# Side-chain edits in an antibody Fv against FluMu gp41

The target is Mu-like prophage FluMu protein gp41.

Target sequence: MKITLAKPVTYKEQEYKELDIDLDGLNGIDLMKANAAQRGNPDNVVPALSMGYQAQVAAFAANVPIEVIHQLCAPDFVKVTIEVQNFLLGRD

Starting Fv, numbered sequentially along each chain: VH: QVQLVQSGAEVKKPGASVKVSCKASGYDYEYYQIHWVRQAPGQGLEWMGRISFYYGITKYAPRLQDRVTMTRDTSTSTVYMELSSLRSEDTAVYYCARSEPTPEKKFQYWGQGTTVTVSS VL: DVVMTQSPLSLPVTLGQPASISCKSSQSLQDDDGKNYLNWFQQRPGQSPRRLIYEASNRVSGVPDRFSGSGSGTDFTLKISRVEAEDVGVYYCMQDLTSPYTFGQGTRLEIK

A model of the two together, with the target as the first chain:
């Protein structure tokens, strides 16, 4: 999924105007790494439903710092995390 | 600026493997991908796959996925492409190319190419 | 896989004259964001490829303005308004909408 951001994000002097979120490029090891990165998050009870896990998976898929995902405006963040959730749950 | 320096030419026999390196130097932005693109003599370009440097996430062209492996060493800023079970059809110049996440910086830097010759 | 078809495959041009290269894809390269994921590359003799155009019509920084890209969907064109001696080489279109990324077969531009 390629997405043009409604509001660009600047992180460490790099401007992000779009994300190329390639979820189909991830394998099970990648998803397990994302879960391991979220072990300190008390909201990561059911990873597929956790926004923290969804954000980490998105960062992997887009090849961006996770901070870029965290700094998305609310409409962009919701669009990204819903796309990840649908992927993880096997929805179109 | 950013430079990509590849390992030297290789001559291999059919059935062997080859491992080509691509070392990045210059400015230090870690969230880039290295793509591998090959060109058989007198032929066009073929995309082989990519690896994300920071995360180590790979994606391979389906035609090659059973024979290609890409790895990286973060301590040396080096990416490796290994192609196994070599055939004469694998004779080509192998290029690495660097992409950053912004559209204008995709395929921005290219290595000099590595000639791999597969002959009996 | 998306098949990319270029024409012509050989393009002899007189210095200072325009040149035009066509690229057609087997499926639309336009995504839901309205962008066309089509690139043009130049490969000079003995050199690595260099990207000229991205998203069908955007010039990469440092590329001369005599190069322009146009088109959408499945039909794309690279134009050189006035060919110079340094423009000799092979030109490739490439789609990066879907994996595997695929190139056209190349157009060899020569000065006659």
């Amino acid at each position: 999924m390629k997405i043009t951001l409604a509001k660009p994000v600047t992180y460490k002097e790099q401007e992000y105007k779009e994300l190329d979120i390639d979820l189909d490029g991830l394998n099970g090891i990648d998803l397990m790494k994302a879960n391991a990165a979220q072990r300190g998050n008390p909201d990561n009870v059911v990873p597929a439903l956790s926004m923290g896990y969804q954000a980490q998976v998105a960062a992997f898929a887009a090849n961006v710092p996770i901070e870029v995902i965290h700094q998305l405006c609310a409409p962009d963040f919701v669009k990204v995390t819903i796309e990840v959730q649908n992927f993880l749950l096997g929805r179109d | 600026q950013v430079q990509l320096v590849q390992s030297g030419a290789e001559v291999k026999k059919p059935g062997a493997s080859v491992k080509v390196s691509c070392k990045a130097s210059g400015y230090d932005y870690e969230y880039y991908q290295i793509h591998w693109v090959r060109q058989a003599p007198g032929q066009g370009l073929e995309w082989m796959g990519r690896i994300s440097f920071y995360y180590g996430i790979t994606k391979y062209a389906p035609r090659l996925q059973d024979r290609v492996t890409m790895t990286r060493d973060t301590s040396t800023s080096t990416v490796y492409m290994e192609l196994s079970s070599l055939r004469s059809e694998d004779t080509a110049v192998y290029y690495c190319a660097r992409s950053e996440p912004t559209p204008e910086k995709k395929f921005q830097y290219w290595g000099q190419g590595t000639t791999v010759t597969v002959s009996s | 896989d998306v098949v990319m078809t270029q024409s012509p495959l050989s393009l002899p041009v007189t210095l200072g004259q325009p040149a035009s290269i066509s690229c057609k894809s087997s499926q639309s390269l336009q995504d839901d964001d309205g962008k066309n994921y089509l690139n043009w590359f130049q490969q000079r003799p003995g050199q690595s490829p260099r990207r000229l155009i991205y998203e069908a019509s955007n010039r990469v920084s440092g590329v001369p303005d005599r190069f322009s890209g146009s088109g959408s969907g499945t039909d794309f064109t690279l134009k050189i308004s006035r060919v110079e001696a340094e423009d000799v080489g092979v030109y490739y279109c490439m789609q990066d909408l879907t994996s595997p990324y695929t190139f056209g077969q190349g157009t060899r531009l020569e000065i006659k």

All structures and binding effects described here are computed, not measured.

## 1. VH S52→Q

VH S52, in CDR-H2, only grazes target N63. With S52→Q in place, predicted binding stays level. The longer glutamine lies against target N63 and hydrogen-bonds to the backbone of F60, but these contacts bring no clear benefit. The starting Fv remains the best design so far.

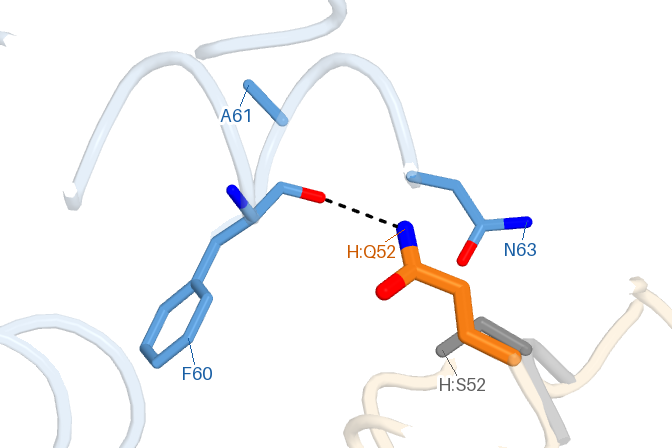
VH S52→Q beside target F60, A61 and N63, with the old side chain in gray, the new one in orange and target residues in blue. These views use one predicted model apiece and draw its polar contacts as dashes; some don't hold up in repeat predictions, and the text doesn't count them.

## 2. VL D31→T

VL D31, in CDR-L1, makes marginal contact with target K2. Modelled binding, given D31→T, rises. Threonine has no lasting contact with the target, although VL L97 now rests against target K2. Removing a charge from an aspartate-rich loop may ease repulsion near the target's acidic strand. This mutant becomes the best design so far.

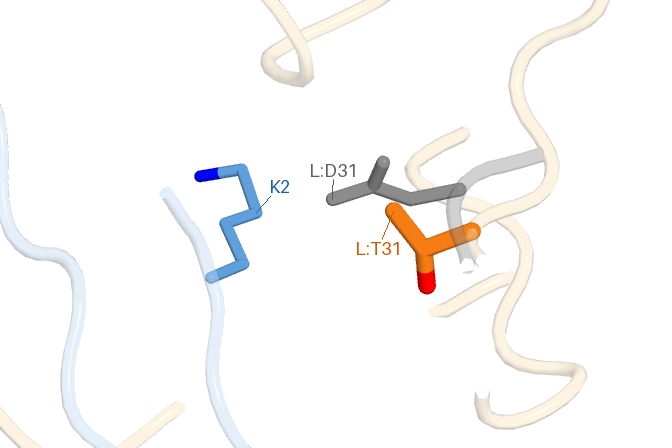
VL D31→T beside target K2.

## 3. VH S52→Q

In the design carrying VL T31, VH S52 still only brushes target N63. On this prediction, S52→Q would make binding no different. Glutamine again meets target N63 and bonds to the F60 backbone, perhaps gaining only as much as it costs to strip water from its amide. The edit is not kept.

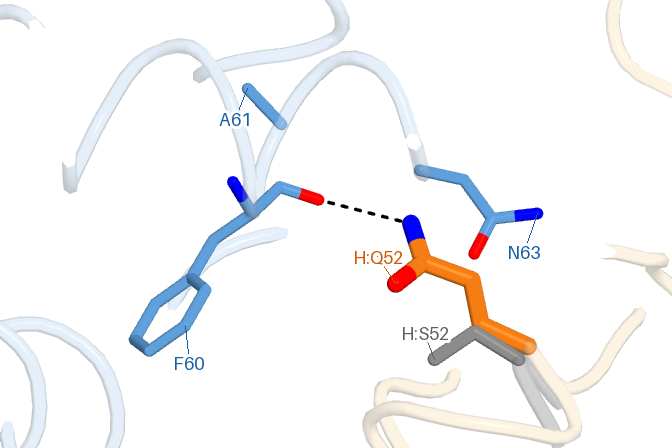
VH S52→Q with target F60, A61 and N63.

## 4. VL Y37→F

VL Y37, in CDR-L1, lies against target K2 and hydrogen-bonds to E18. Here Y37→F keeps computed binding steady. Phenylalanine preserves the contact with target K2 but lacks the hydroxyl, so the hydrogen bond appears dispensable. Tyrosine stays.

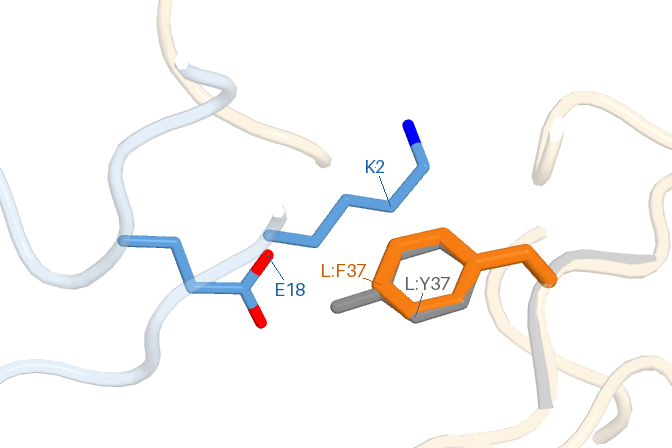
VL Y37→F with target K2 and E18.

## 5. VL K35→N

VL K35, also in CDR-L1, touches and hydrogen-bonds to target T4 and forms a salt bridge with E18. The edit is K35→N, and the predicted outcome for binding is no change.

Asparagine hydrogen-bonds to both strand residues. Elsewhere, VH T102 meets target Q14, and VL D33 bonds to the target T4 backbone. Such contacts may make up for the missing salt bridge. Lysine is retained.

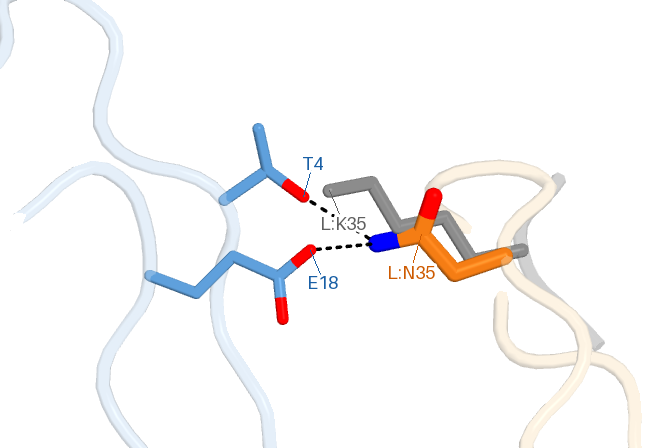
VL K35→N with target T4 and E18.

## 6. VH Y31→M

VH Y31, in CDR-H1, covers V64 and P65 in a target loop. With Y31→M introduced, the expected affinity holds steady. Methionine covers the same residues and also reaches target N63, suggesting that a flexible nonpolar chain can stand in for the ring. The best design so far is unchanged.

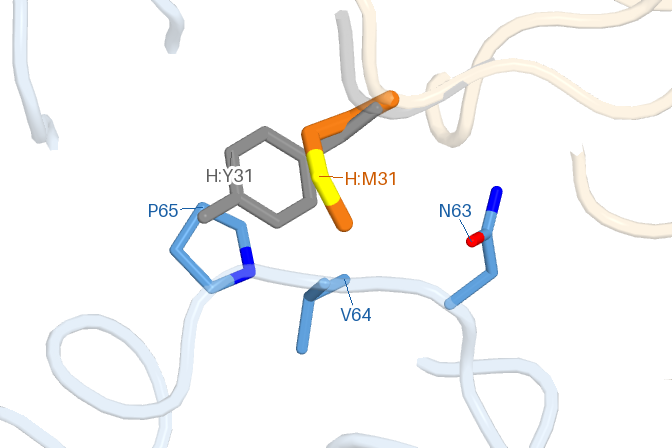
VH Y31→M against target N63, V64 and P65.

## 7. VL K35→R

VL K35 links target T4 and E18 through its hydrogen bond and salt bridge. With K35→R in place, predicted binding falls.

Arginine keeps both interactions but leans on target E18 instead of T4. Since neutral asparagine is tolerated, fit probably matters more than charge, and the bulky guanidinium group may sit less comfortably here. The mutant is set aside.

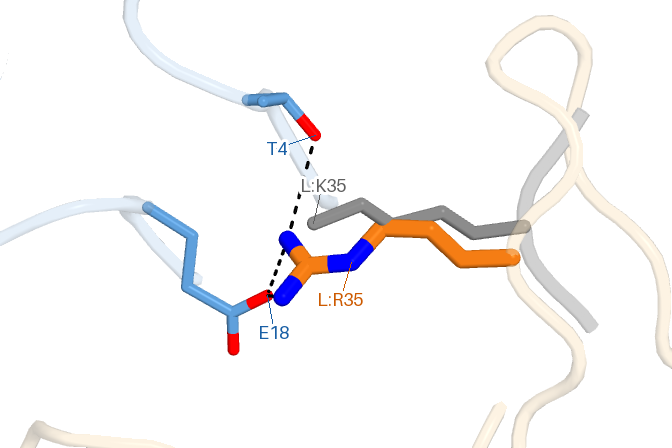
VL K35→R with target T4 and E18.

## 8. VH P103→A

VH P103, in CDR-H3, rests on target E18. Computed binding, given P103→A, stays level. Alanine scarcely reaches that glutamate, which suggests that neither the proline's contact nor its rigidity contributes much. The edit is not carried forward.

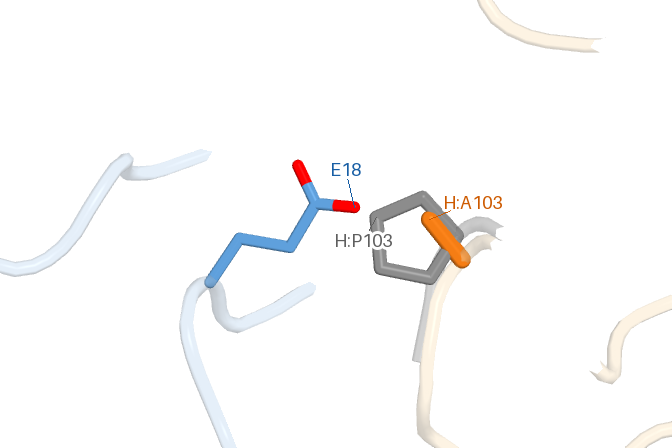
VH P103→A beside target E18.

## 9. VH Y55→N

VH Y55, in CDR-H2, lies across target A59, F60 and N63, where a helix gives way to a loop, and hydrogen-bonds to the V64 backbone. On this prediction, Y55→N would make binding weaker.

Asparagine only skims target F60 and N63 and loses the backbone bond, while VH K59 no longer packs against target D22. A short polar side chain probably cannot fill the space that the ring occupies. Tyrosine is kept.

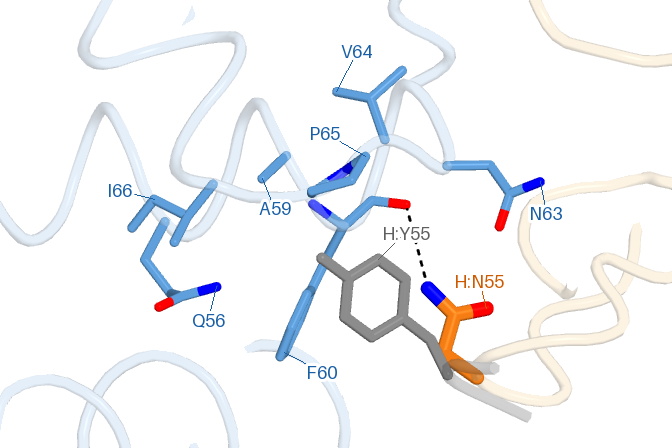
VH Y55→N among target residues including A59, F60, N63 and V64.

## 10. VH Y55→L + VH T102→A + VL D33→T

VH Y55 covers the patch around target F60 and bonds to the V64 backbone. VH T102 grazes target Q14 and E15, and VL D33 hydrogen-bonds to target T4. Here the three edits lower modelled binding sharply.

VH L55 touches only target F60, VH A102 remains marginal, and VL T33 keeps the bond to target T4 while nestling against it. VH S52 gains contact with target N63, but VH Y29, VH K59 and VL L97 lose target Q14, G25 and K2, respectively. Given mutant 9, losing the tyrosine is a plausible cause, though none of these edits is tested alone. None is kept.

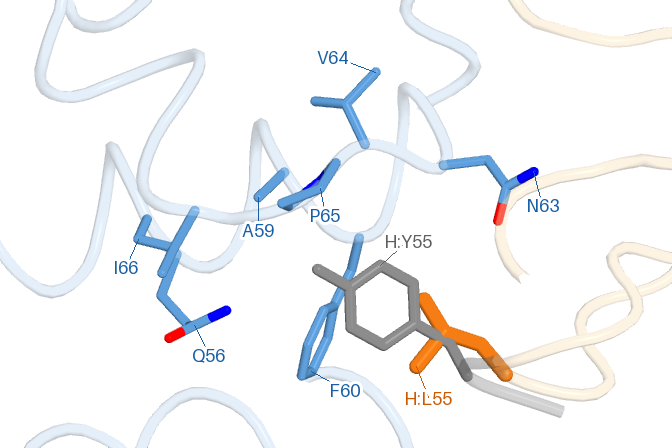
VH Y55→L among target residues including A59, F60, N63 and V64.

## 11. VH Y31→R

VH Y31 sits on target V64 and P65. The edit is Y31→R, and the predicted outcome for binding is a steep decline.

Arginine retains only target P65, and VH Y29 loses touch with target Q14. Because methionine serves about as well as tyrosine, the likely problem is a charge placed against a nonpolar surface. The best design so far stands.

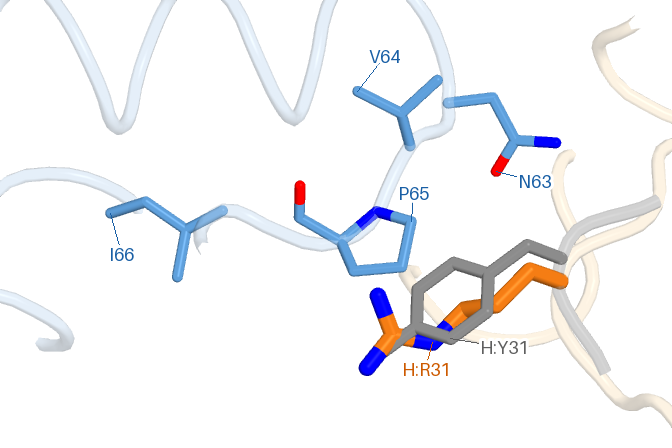
VH Y31→R with target N63, V64, P65 and I66.

## 12. VH Q33→T + VH S52→Q + VL L97→Y

VH Q33, in CDR-H1, rests against target N63, which VH S52 lightly touches. VL L97, in CDR-L3, lies on target K2. With these edits introduced, the expected affinity rises.

VH T33 hydrogen-bonds to target N63, while VH Q52 lies alongside it and bonds to the target F60 backbone. VL Y97 hardly reaches target K2, which VL T31 now contacts. Since S52→Q alone changes little, the gain presumably needs one or both of the other edits. The shorter threonine might, for example, leave room for the glutamine. This mutant becomes the best design so far.

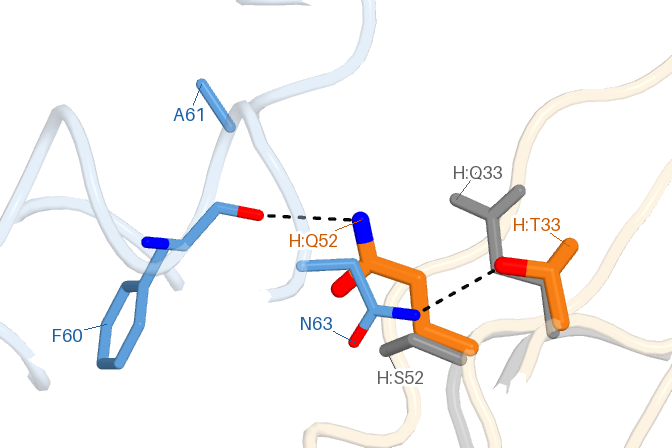
VH Q33→T + VH S52→Q with target F60, A61 and N63.

## 13. VH T33→E

VH T33 hydrogen-bonds to target N63. With T33→E in place, computed binding stays level. Glutamate makes only glancing contact there, and VL K35 loses its hydrogen bond to target T4. Neither bond seems essential, and the contacts do not show what offsets their loss. Threonine stays.

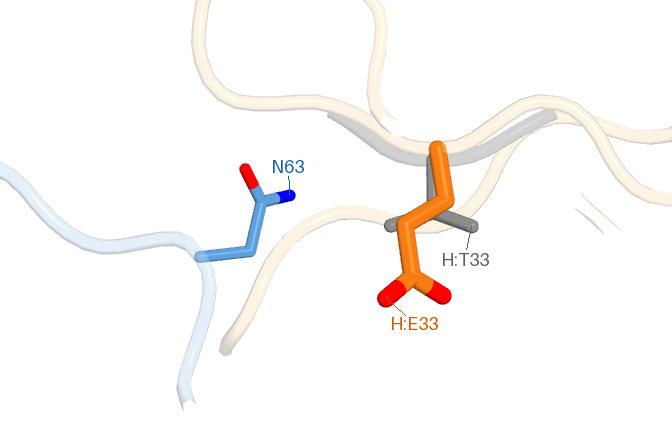
VH T33→E beside target N63.

## 14. VH Q108→F

VH Q108, in CDR-H3, has no persistent contact with the target. Predicted binding, given Q108→F, rises.

Phenylalanine also stays clear of the target. VH P101 loses contact with target V64, and VH K105 loses its hydrogen bond to target Q14. The contacts do not explain the gain, although the ring might help support the loop. This mutant is now the best design so far.

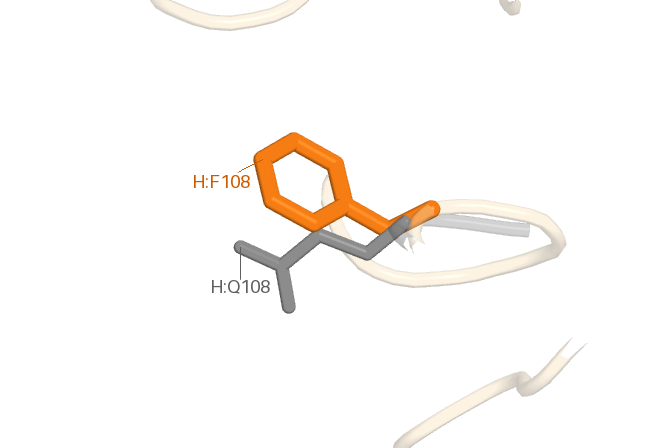
VH Q108→F, with no target residue near enough to be drawn.

## 15. VH K106→L

VH K106, in CDR-H3, just reaches target D20. On this prediction, K106→L would make binding weaker.

Leucine makes no stable target contact. VL D96 gains a salt bridge with target K2, while VL T31 loses its contact there. The lysine may offer longer-range attraction to the acidic strand bearing target E18 and D20. The edit is dropped.

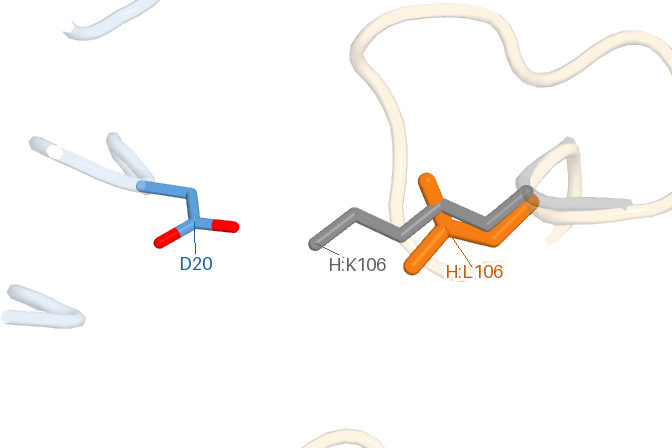
VH K106→L beside target D20.

## The final design and what the target favors

The best design overall is mutant 14, which carries VH Q33→T + VH S52→Q + VH Q108→F + VL D31→T + VL L97→Y. It is predicted to bind far better than the starting Fv, and its interface is modelled with confidence.

Final sequence: VH: QVQLVQSGAEVKKPGASVKVSCKASGYDYEYYTIHWVRQAPGQGLEWMGRIQFYYGITKYAPRLQDRVTMTRDTSTSTVYMELSSLRSEDTAVYYCARSEPTPEKKFFYWGQGTTVTVSS VL: DVVMTQSPLSLPVTLGQPASISCKSSQSLQTDDGKNYLNWFQQRPGQSPRRLIYEASNRVSGVPDRFSGSGSGTDFTLKISRVEAEDVGVYYCMQDYTSPYTFGQGTRLEIK

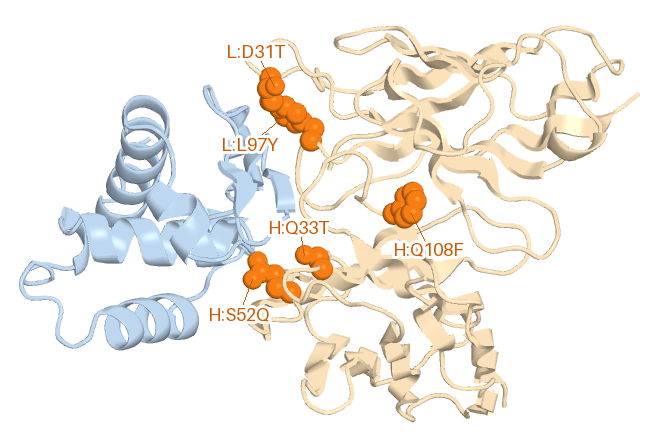
The final complex, with the target in pale blue, the binder in pale orange and side chains that differ from the start as orange spheres.

The predictions favor large, uncharged side chains over target A59 to P65: tyrosine at VH 55, supplying both a ring and a backbone hydrogen bond, and tyrosine or methionine at VH 31. They also favor VH T33 and Q52 as polar partners for target N63 and the F60 backbone, though that gain appears only in combination with VL Y97.

Along the target's strands, they favor lysine or asparagine at VL 35, threonine over aspartate at VL 31, and lysine over leucine at VH 106. Away from the contact surface, phenylalanine is preferred to glutamine at VH 108. The modelled interface also includes untested contacts: VH R50 and K59 form salt bridges with target D22, VH I57 covers target L26, D30 and F60, and VH Y29 hydrogen-bonds to target Y16.

The predictions argue against shrinking VH Y55, placing arginine at VH 31 or VL 35, and trading VH K106 for leucine.